# Changing a minibinder against UPF0122 protein DCL13_05660

The target is UPF0122 protein DCL13_05660, from Bacillota.

Target sequence: MLERFARVNLLYDFYGPLLTERQRRFMELHYQQDLSLGEIAATSGVTRQAVYDTLRRAEAALEEYEEKLGLVQRFTALRERIETAMRLVDGIPGCGEAVAELMRIGSSILGEEQAVPGKGGRIACSVVSPNGCRKRFKS

Starting binder sequence: PRSESERERRRRALRAIKLIQKLFKHIELYAEIELALSELLRIFKEQGGDDEDLEELKEIIREILKMIRALYWVAYKIAIEIVEDEKN

In silico complex, binder last:
Amino acid sequence: MLERFARVNLLYDFYGPLLTERQRRFMELHYQQDLSLGEIAATSGVTRQAVYDTLRRAEAALEEYEEKLGLVQRFTALRERIETAMRLVDGIPGCGEAVAELMRIGSSILGEEQAVPGKGGRIACSVVSPNGCRKRFKS
Amino acid sequence: PRSESERERRRRALRAIKLIQKLFKHIELYAEIELALSELLRIFKEQGGDDEDLEELKEIIREILKMIRALYWVAYKIAIEIVEDEKN
Repeated sequence: MLERFARVNLLYDFYGPLLTERQRRFMELHYQQDLSLGEIAATSGVTRQAVYDTLRRAEAALEEYEEKLGLVQRFTALRERIETAMRLVDGIPGCGEAVAELMRIGSSILGEEQAVPGKGGRIACSVVSPNGCRKRFKS
Repeated sequence: PRSESERERRRRALRAIKLIQKLFKHIELYAEIELALSELLRIFKEQGGDDEDLEELKEIIREILKMIRALYWVAYKIAIEIVEDEKN
């Protein structure tokens, strides 16, 4: 099952351009750089409640776009089918280069480290282990 | 200087164009995936792979092509919304 934290990051990957500048900034600070609401509030000069409200509205907007466009659902289903293809050919001589290419492309689609200028890569972790799956990055 | 509502429409259009650009990047990547899957299918056939598995690989390739078409269609719908928003 896709974790909520991972789901929000995937929604942001597709629909982030449609958010307002403030929504994008707070989303990146919180979900990609692991800042708490209080830390975001302090660095942004706003209240913790304003940060919370902005994030909640951003997440709701992302879900509304997904309801209309279905890109995350289609991507997730397609990724599973590609993984099935790789399992079907597992151990077959001569498939290694093509399988490696599929893995490389899959990593590029997820925007693992450097898909968008920003700090840290995408955080595709379980909500159960916040900060345990964050990616190091330097810009 | 443009009115505030015109600036807002322009900002929305620019953001929507960035999404369209992201969709085309995905289309390019999925085209590469289709090529890699087609190579896997070729090798699997040459090695006498099971007919059921061959059909599943073919179906996965068809799903990739359907995804590419869907991404083009989504990009087209967004572009139409930009044009209609500009008329208002």

All structures and binding effects described here are computed predictions, and none is an experimental measurement.

## 1. What does D53K do to the starting design?

The mutant ranks worse, so the starting design remains the running best. Asp53, in the binder's second helix, lies against target Leu88. With lysine there, the binder cannot be placed reliably on the target. The change reverses a charge and lengthens the side chain, but no contacts are available to show whether either matters.

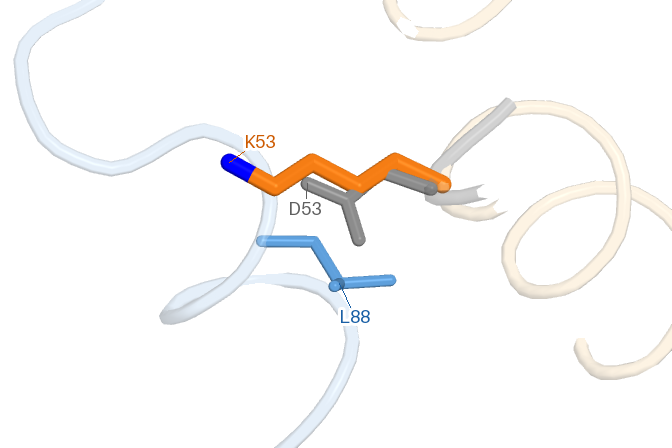
D53K beside target Leu88, with the old side chain gray, the new one orange and target residues blue, as in all the close-ups. Dashes in these pictures mark polar contacts in a single prediction; some don't hold up in repeat predictions, and the text doesn't count them.

## 2. How does F44L fare?

It ranks worse and is dropped. Phe44, in the binder's first helix, rests on Ile92 in a target loop, and the leucine mutant has no dependable bound structure. Leucine is also hydrophobic, so the size or flat face of the ring may be what counts.

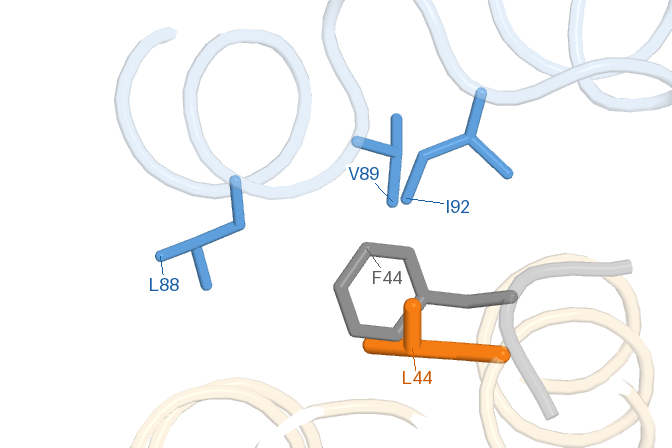
F44L with target Leu88, Val89 and Ile92.

## 3. What happens with R15F?

This mutant ranks worse than the starting design. Arg15, in the binder's first helix, touches target Pro17 and Leu18 and sits near the like charge of target Arg24. Phenylalanine would remove that possible repulsion, yet the modelled complex becomes uncertain, leaving the cause open. Arginine stays.

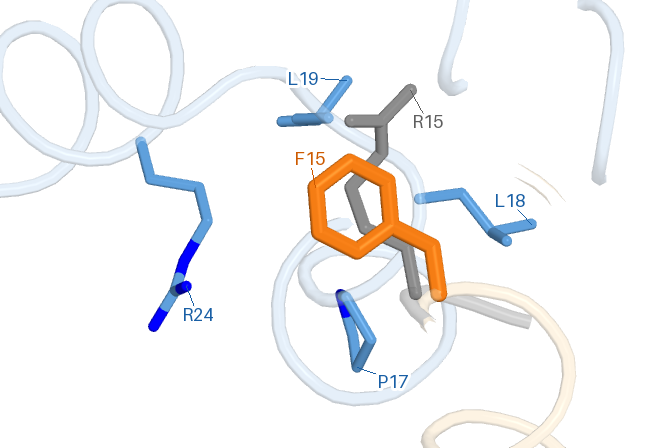
R15F with target Pro17, Leu18, Leu19 and Arg24.

## 4. What comes of L19F?

L19F ranks far better and becomes the running best. The binder's Leu19, in the first helix, reaches only target Leu18. Phe19 keeps that contact and adds target Tyr15 and Leu69, while binder Arg15 gains a contact with target Thr20. The larger ring probably covers a hydrophobic patch that leucine leaves partly open.

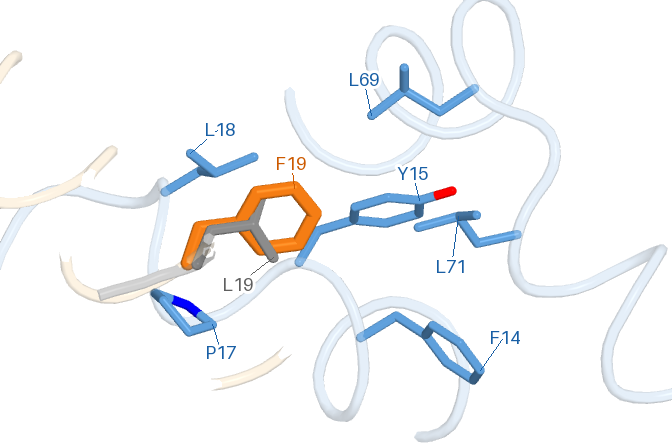
L19F with target Phe14, Tyr15, Pro17, Leu18, Leu69 and Leu71.

## 5. How does K18R compare with the running best?

The two rank about the same, and Lys18 is kept. At this position in the binder's first helix, both lysine and arginine merely graze target Pro17. Exchanging one long, positive side chain for another seems to matter little with so light a contact.

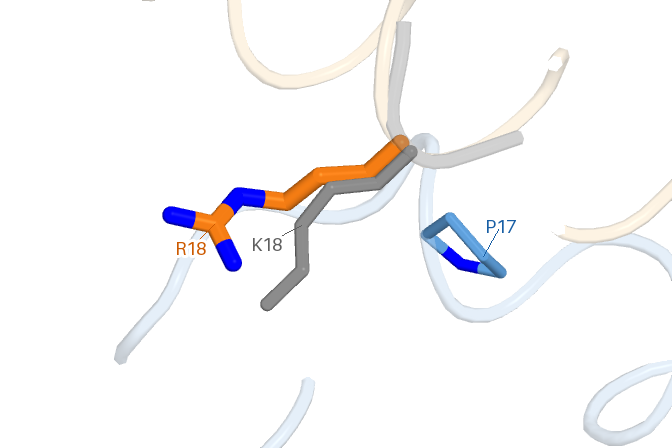
K18R beside target Pro17.

## 6. Where does R12L land?

It ranks roughly level with the running best and is not carried forward. Neither arginine nor leucine at this first-helix position makes lasting contact with the target, which likely explains the result. Elsewhere, binder Arg15 picks up target Leu19, and binder Lys22 loses target Phe14.

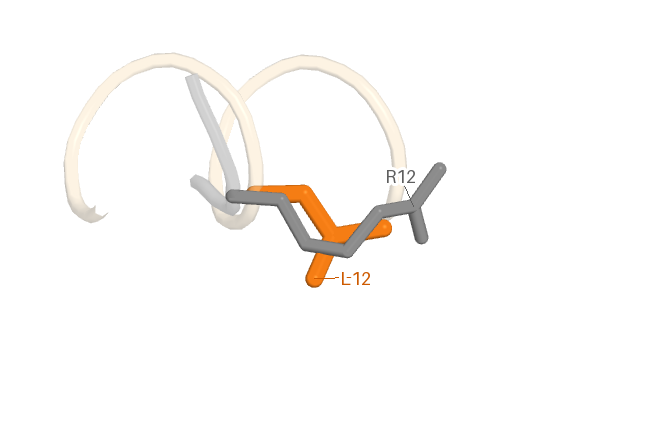
R12L, with no target residue near enough to be drawn.

## 7. What is the effect of Y30H?

The ranking hardly moves, so Tyr30 stays in the binder's first helix. Tyrosine lies against target Leu78 and Ile109, whereas the smaller, more polar histidine only brushes these and Phe75. New contacts from binder Met67 to target Phe75 and binder Ala70 to target Arg74 may offset the looser fit.

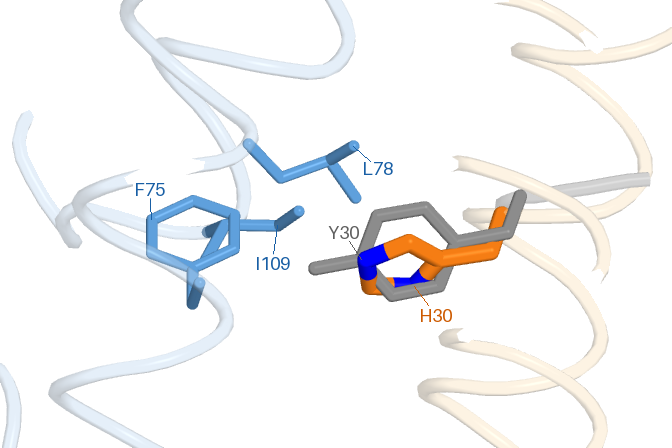
Y30H with target Phe75, Leu78 and Ile109.

## 8. How does L40F turn out?

The mutant ranks worse and is set aside. Leu40, in the binder's first helix, nestles among target Val89, Cys95, Ala98 and Val99. Phenylalanine keeps Val89 and Cys95 and reaches Ile92, but loses Ala98 and Val99.

Packing shifts farther away too. Binder Ile33, Leu37 and Met67 gain contacts, while binder Leu29 loses target Ile105 and binder Ile64 loses target Ile82. The rigid ring probably fits this pocket less well than branched leucine.

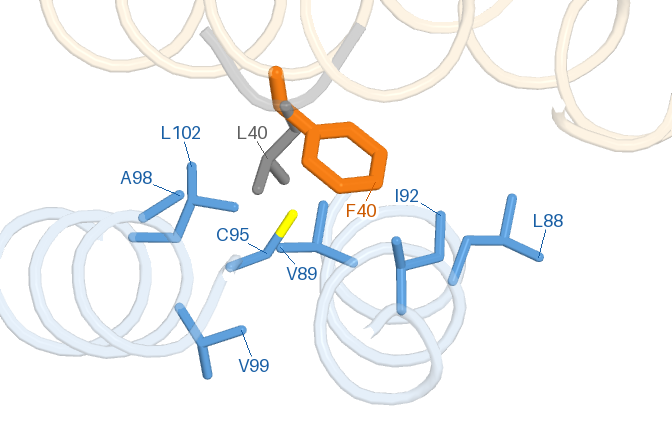
L40F with target Leu88, Val89, Ile92, Cys95, Ala98, Val99 and Leu102.

## 9. What does D53M bring?

D53M ranks worse, and the running best stands. Methionine lies against target Leu88 just as aspartate does, and binder Leu37, Leu57 and Met67 gain contacts with target Ala85, Val89 and Phe75, respectively. These contacts do not explain the decline. Since lysine also ranks worse here, aspartate's short length or negative charge may be useful.

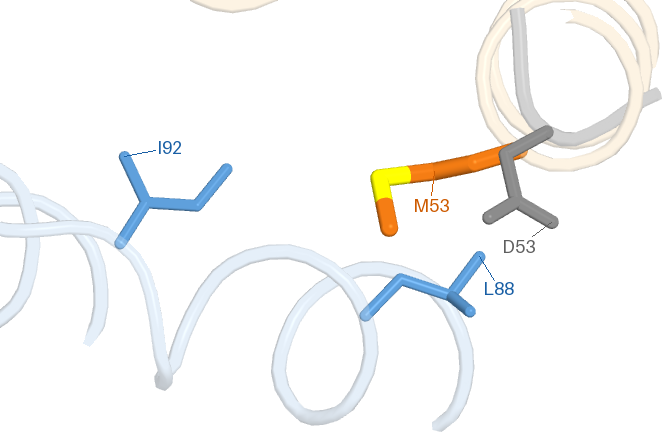
D53M near target Leu88 and Ile92, with the old binder overlaid on the new pose.

## 10. What follows from K22R?

The mutant ranks much like the running best, which keeps its lysine. Lys22, in the binder's first helix, hydrogen-bonds to the backbone of target Asp13 and touches target Phe14 and Pro17. Arginine loses Phe14 but keeps the rest, and the retained hydrogen bond may be why little changes. Meanwhile, binder Tyr30 gains target Phe75, and binder Lys18 comes near the like charge of target Arg24.

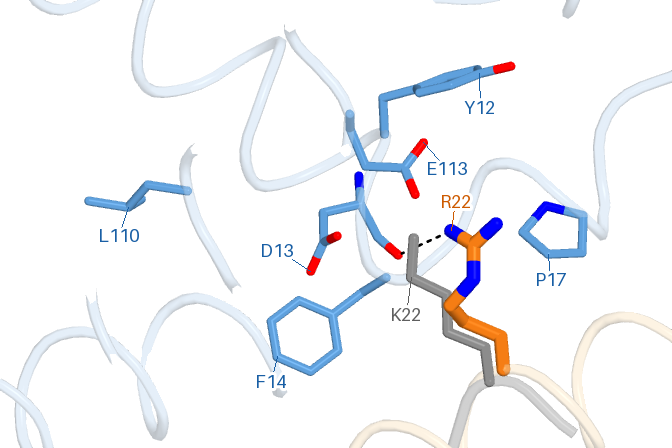
K22R with target Tyr12, Asp13, Phe14, Pro17, Leu110 and Glu113.

## 11. How does E32D rank?

It ranks about even and is not adopted. Glu32, in the binder's first helix, forms a salt bridge with target Arg104, touches target Ile105 and sits near the like charge of target Glu101. The shorter aspartate loses only the salt bridge, which suggests that this pairing contributes little to predicted binding.

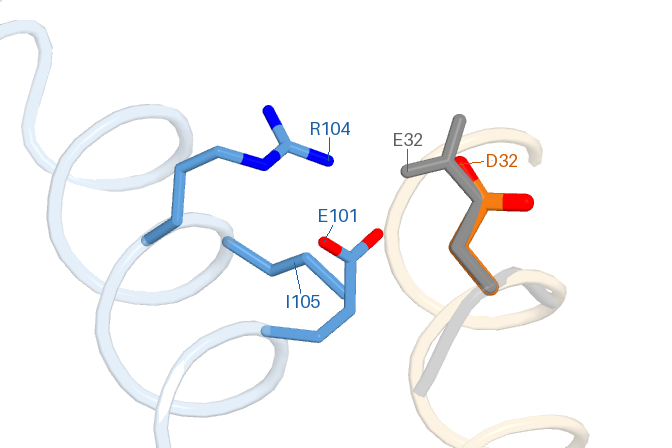
E32D with target Glu101, Arg104 and Ile105.

## 12. What happens with E56S?

E56S ranks far worse, so Glu56 remains. This glutamate, in the binder's second helix, forms a salt bridge with target Arg81 and leans on target Leu88. Short, neutral serine loses the bridge and scarcely reaches Leu88.

Binder Glu63 also loses its salt bridge to Arg81, while binder Leu40 and Ile60 lose target Val99 and Thr84, respectively. Glu56 may therefore help hold Arg81 in place and steady the surrounding packing.

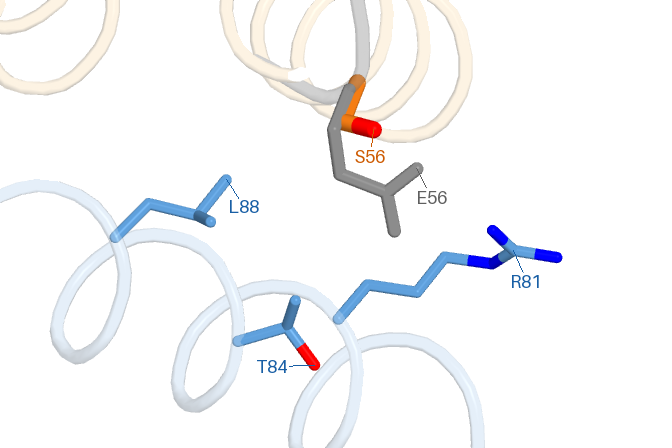
E56S with target Arg81, Thr84 and Leu88.

## 13. What is the result of E63W?

The mutant ranks far worse and is discarded. Glu63, in the binder's second helix, lies along target Arg81 and pairs with its charge. With tryptophan, no trustworthy bound arrangement emerges. The lost negative charge, the bulky ring or both could be responsible.

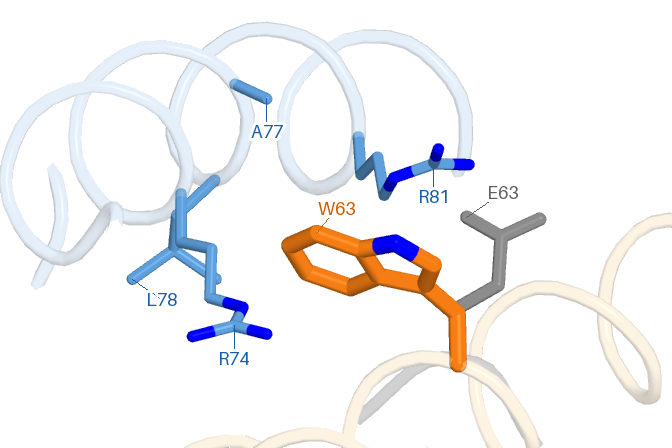
E63W with target Arg74, Ala77, Leu78 and Arg81.

## 14. How does E59F fare?

It ranks far worse than the running best, which is unchanged. Glu59, in the binder's second helix, hardly touches target Arg81. Phenylalanine presses against that arginine, and binder Leu37 gains target Ala85, but both Glu56 and Glu63 of the binder lose their salt bridges to Arg81. The ring plausibly draws or crowds the arginine away from its charged partners.

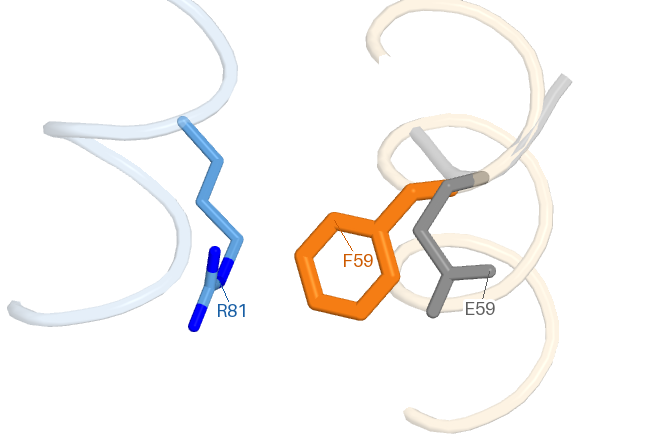
E59F beside target Arg81.

## 15. What does E59S do?

This mutant ranks about the same as the running best, so Glu59 is retained. Where glutamate only skims target Arg81, serine hydrogen-bonds to it, and the neighboring salt bridges survive. Position 59 apparently does not need a negative charge, which points to the ring as the likely problem in E59F.

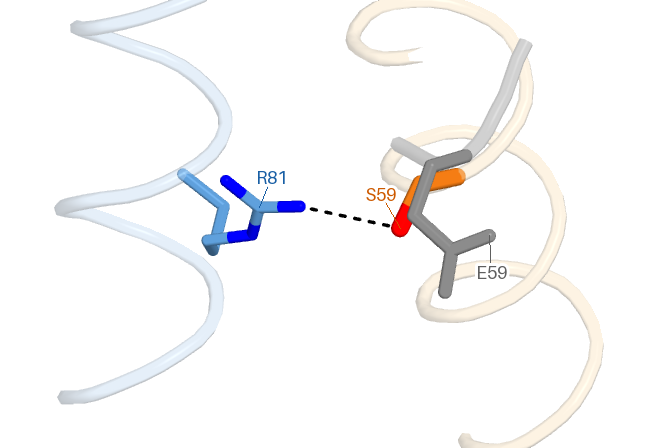
E59S beside target Arg81.

## 16. What comes of A70Y?

A70Y ranks better and becomes the running best. Ala70, in the binder's second helix, makes only faint contact with target Arg74. Tyrosine lies against target Leu71 and Arg74 and hydrogen-bonds to the backbone of target Leu69. Binder Phe19 now reaches Leu71 as well. The ring probably fills space that alanine leaves empty, with its hydroxyl supplying a polar anchor.

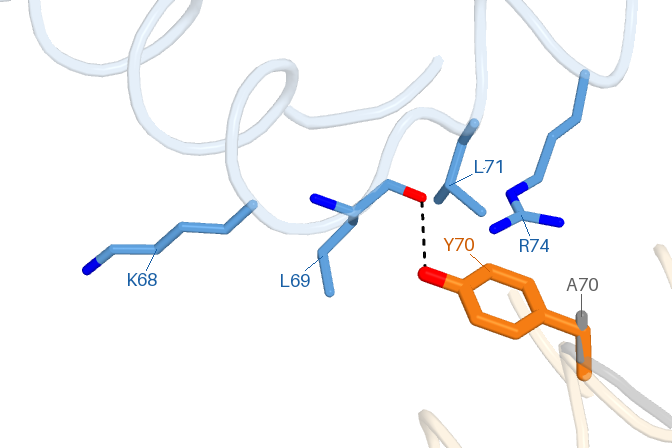
A70Y with target Lys68, Leu69, Leu71 and Arg74.

## Which design ranks best overall?

The best design carries L19F and A70Y. It ranks far better than the starting design, and its interface is predicted with confidence.

Final binder sequence: PRSESERERRRRALRAIKFIQKLFKHIELYAEIELALSELLRIFKEQGGDDEDLEELKEIIREILKMIRYLYWVAYKIAIEIVEDEKN

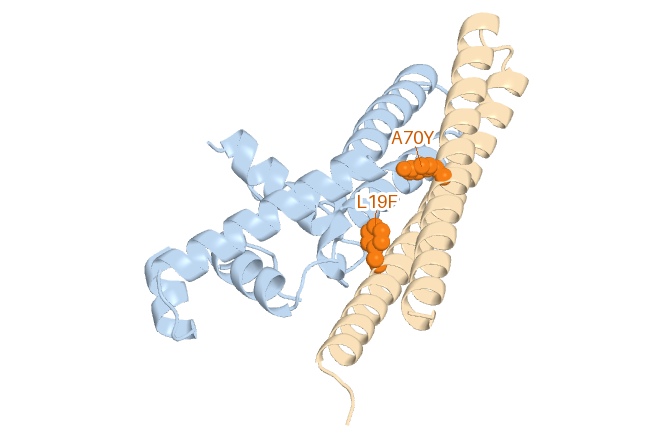
The whole final complex, with the target pale blue, the binder pale orange and the side chains that differ from the start as orange spheres.

## What does this target want from a binder?

The predictions favor aromatic side chains around target Leu69 and Leu71. Phenylalanine at binder position 19 covers these residues along with target Tyr15 and Leu18, and tyrosine at position 70 combines packing with a backbone hydrogen bond.

They also favor keeping Leu40 in the pocket around target Val89 and Val99, and Phe44 against target Ile92. Binder Leu29, Ile33, Leu37, Leu57, Ile60, Ile64 and Met67 supply much of the remaining hydrophobic contact, though none is tested by a change.

At target Arg81, the preferred arrangement is glutamate at binder positions 56 and 63, with a polar residue such as glutamate or serine at 59. Binder Arg15 and Asp53 are also worth keeping, for less clear reasons. Positions 12, 18, 22, 30 and 32 tolerate the changes tried, without a clear gain.

The changes to avoid are rings at binder positions 15, 40, 59 and 63, leucine at 44, lysine or methionine at 53, and serine at 56. In these predictions, added bulk helps where it extends the contact surface and leaves existing packing and the Arg81 salt bridges intact.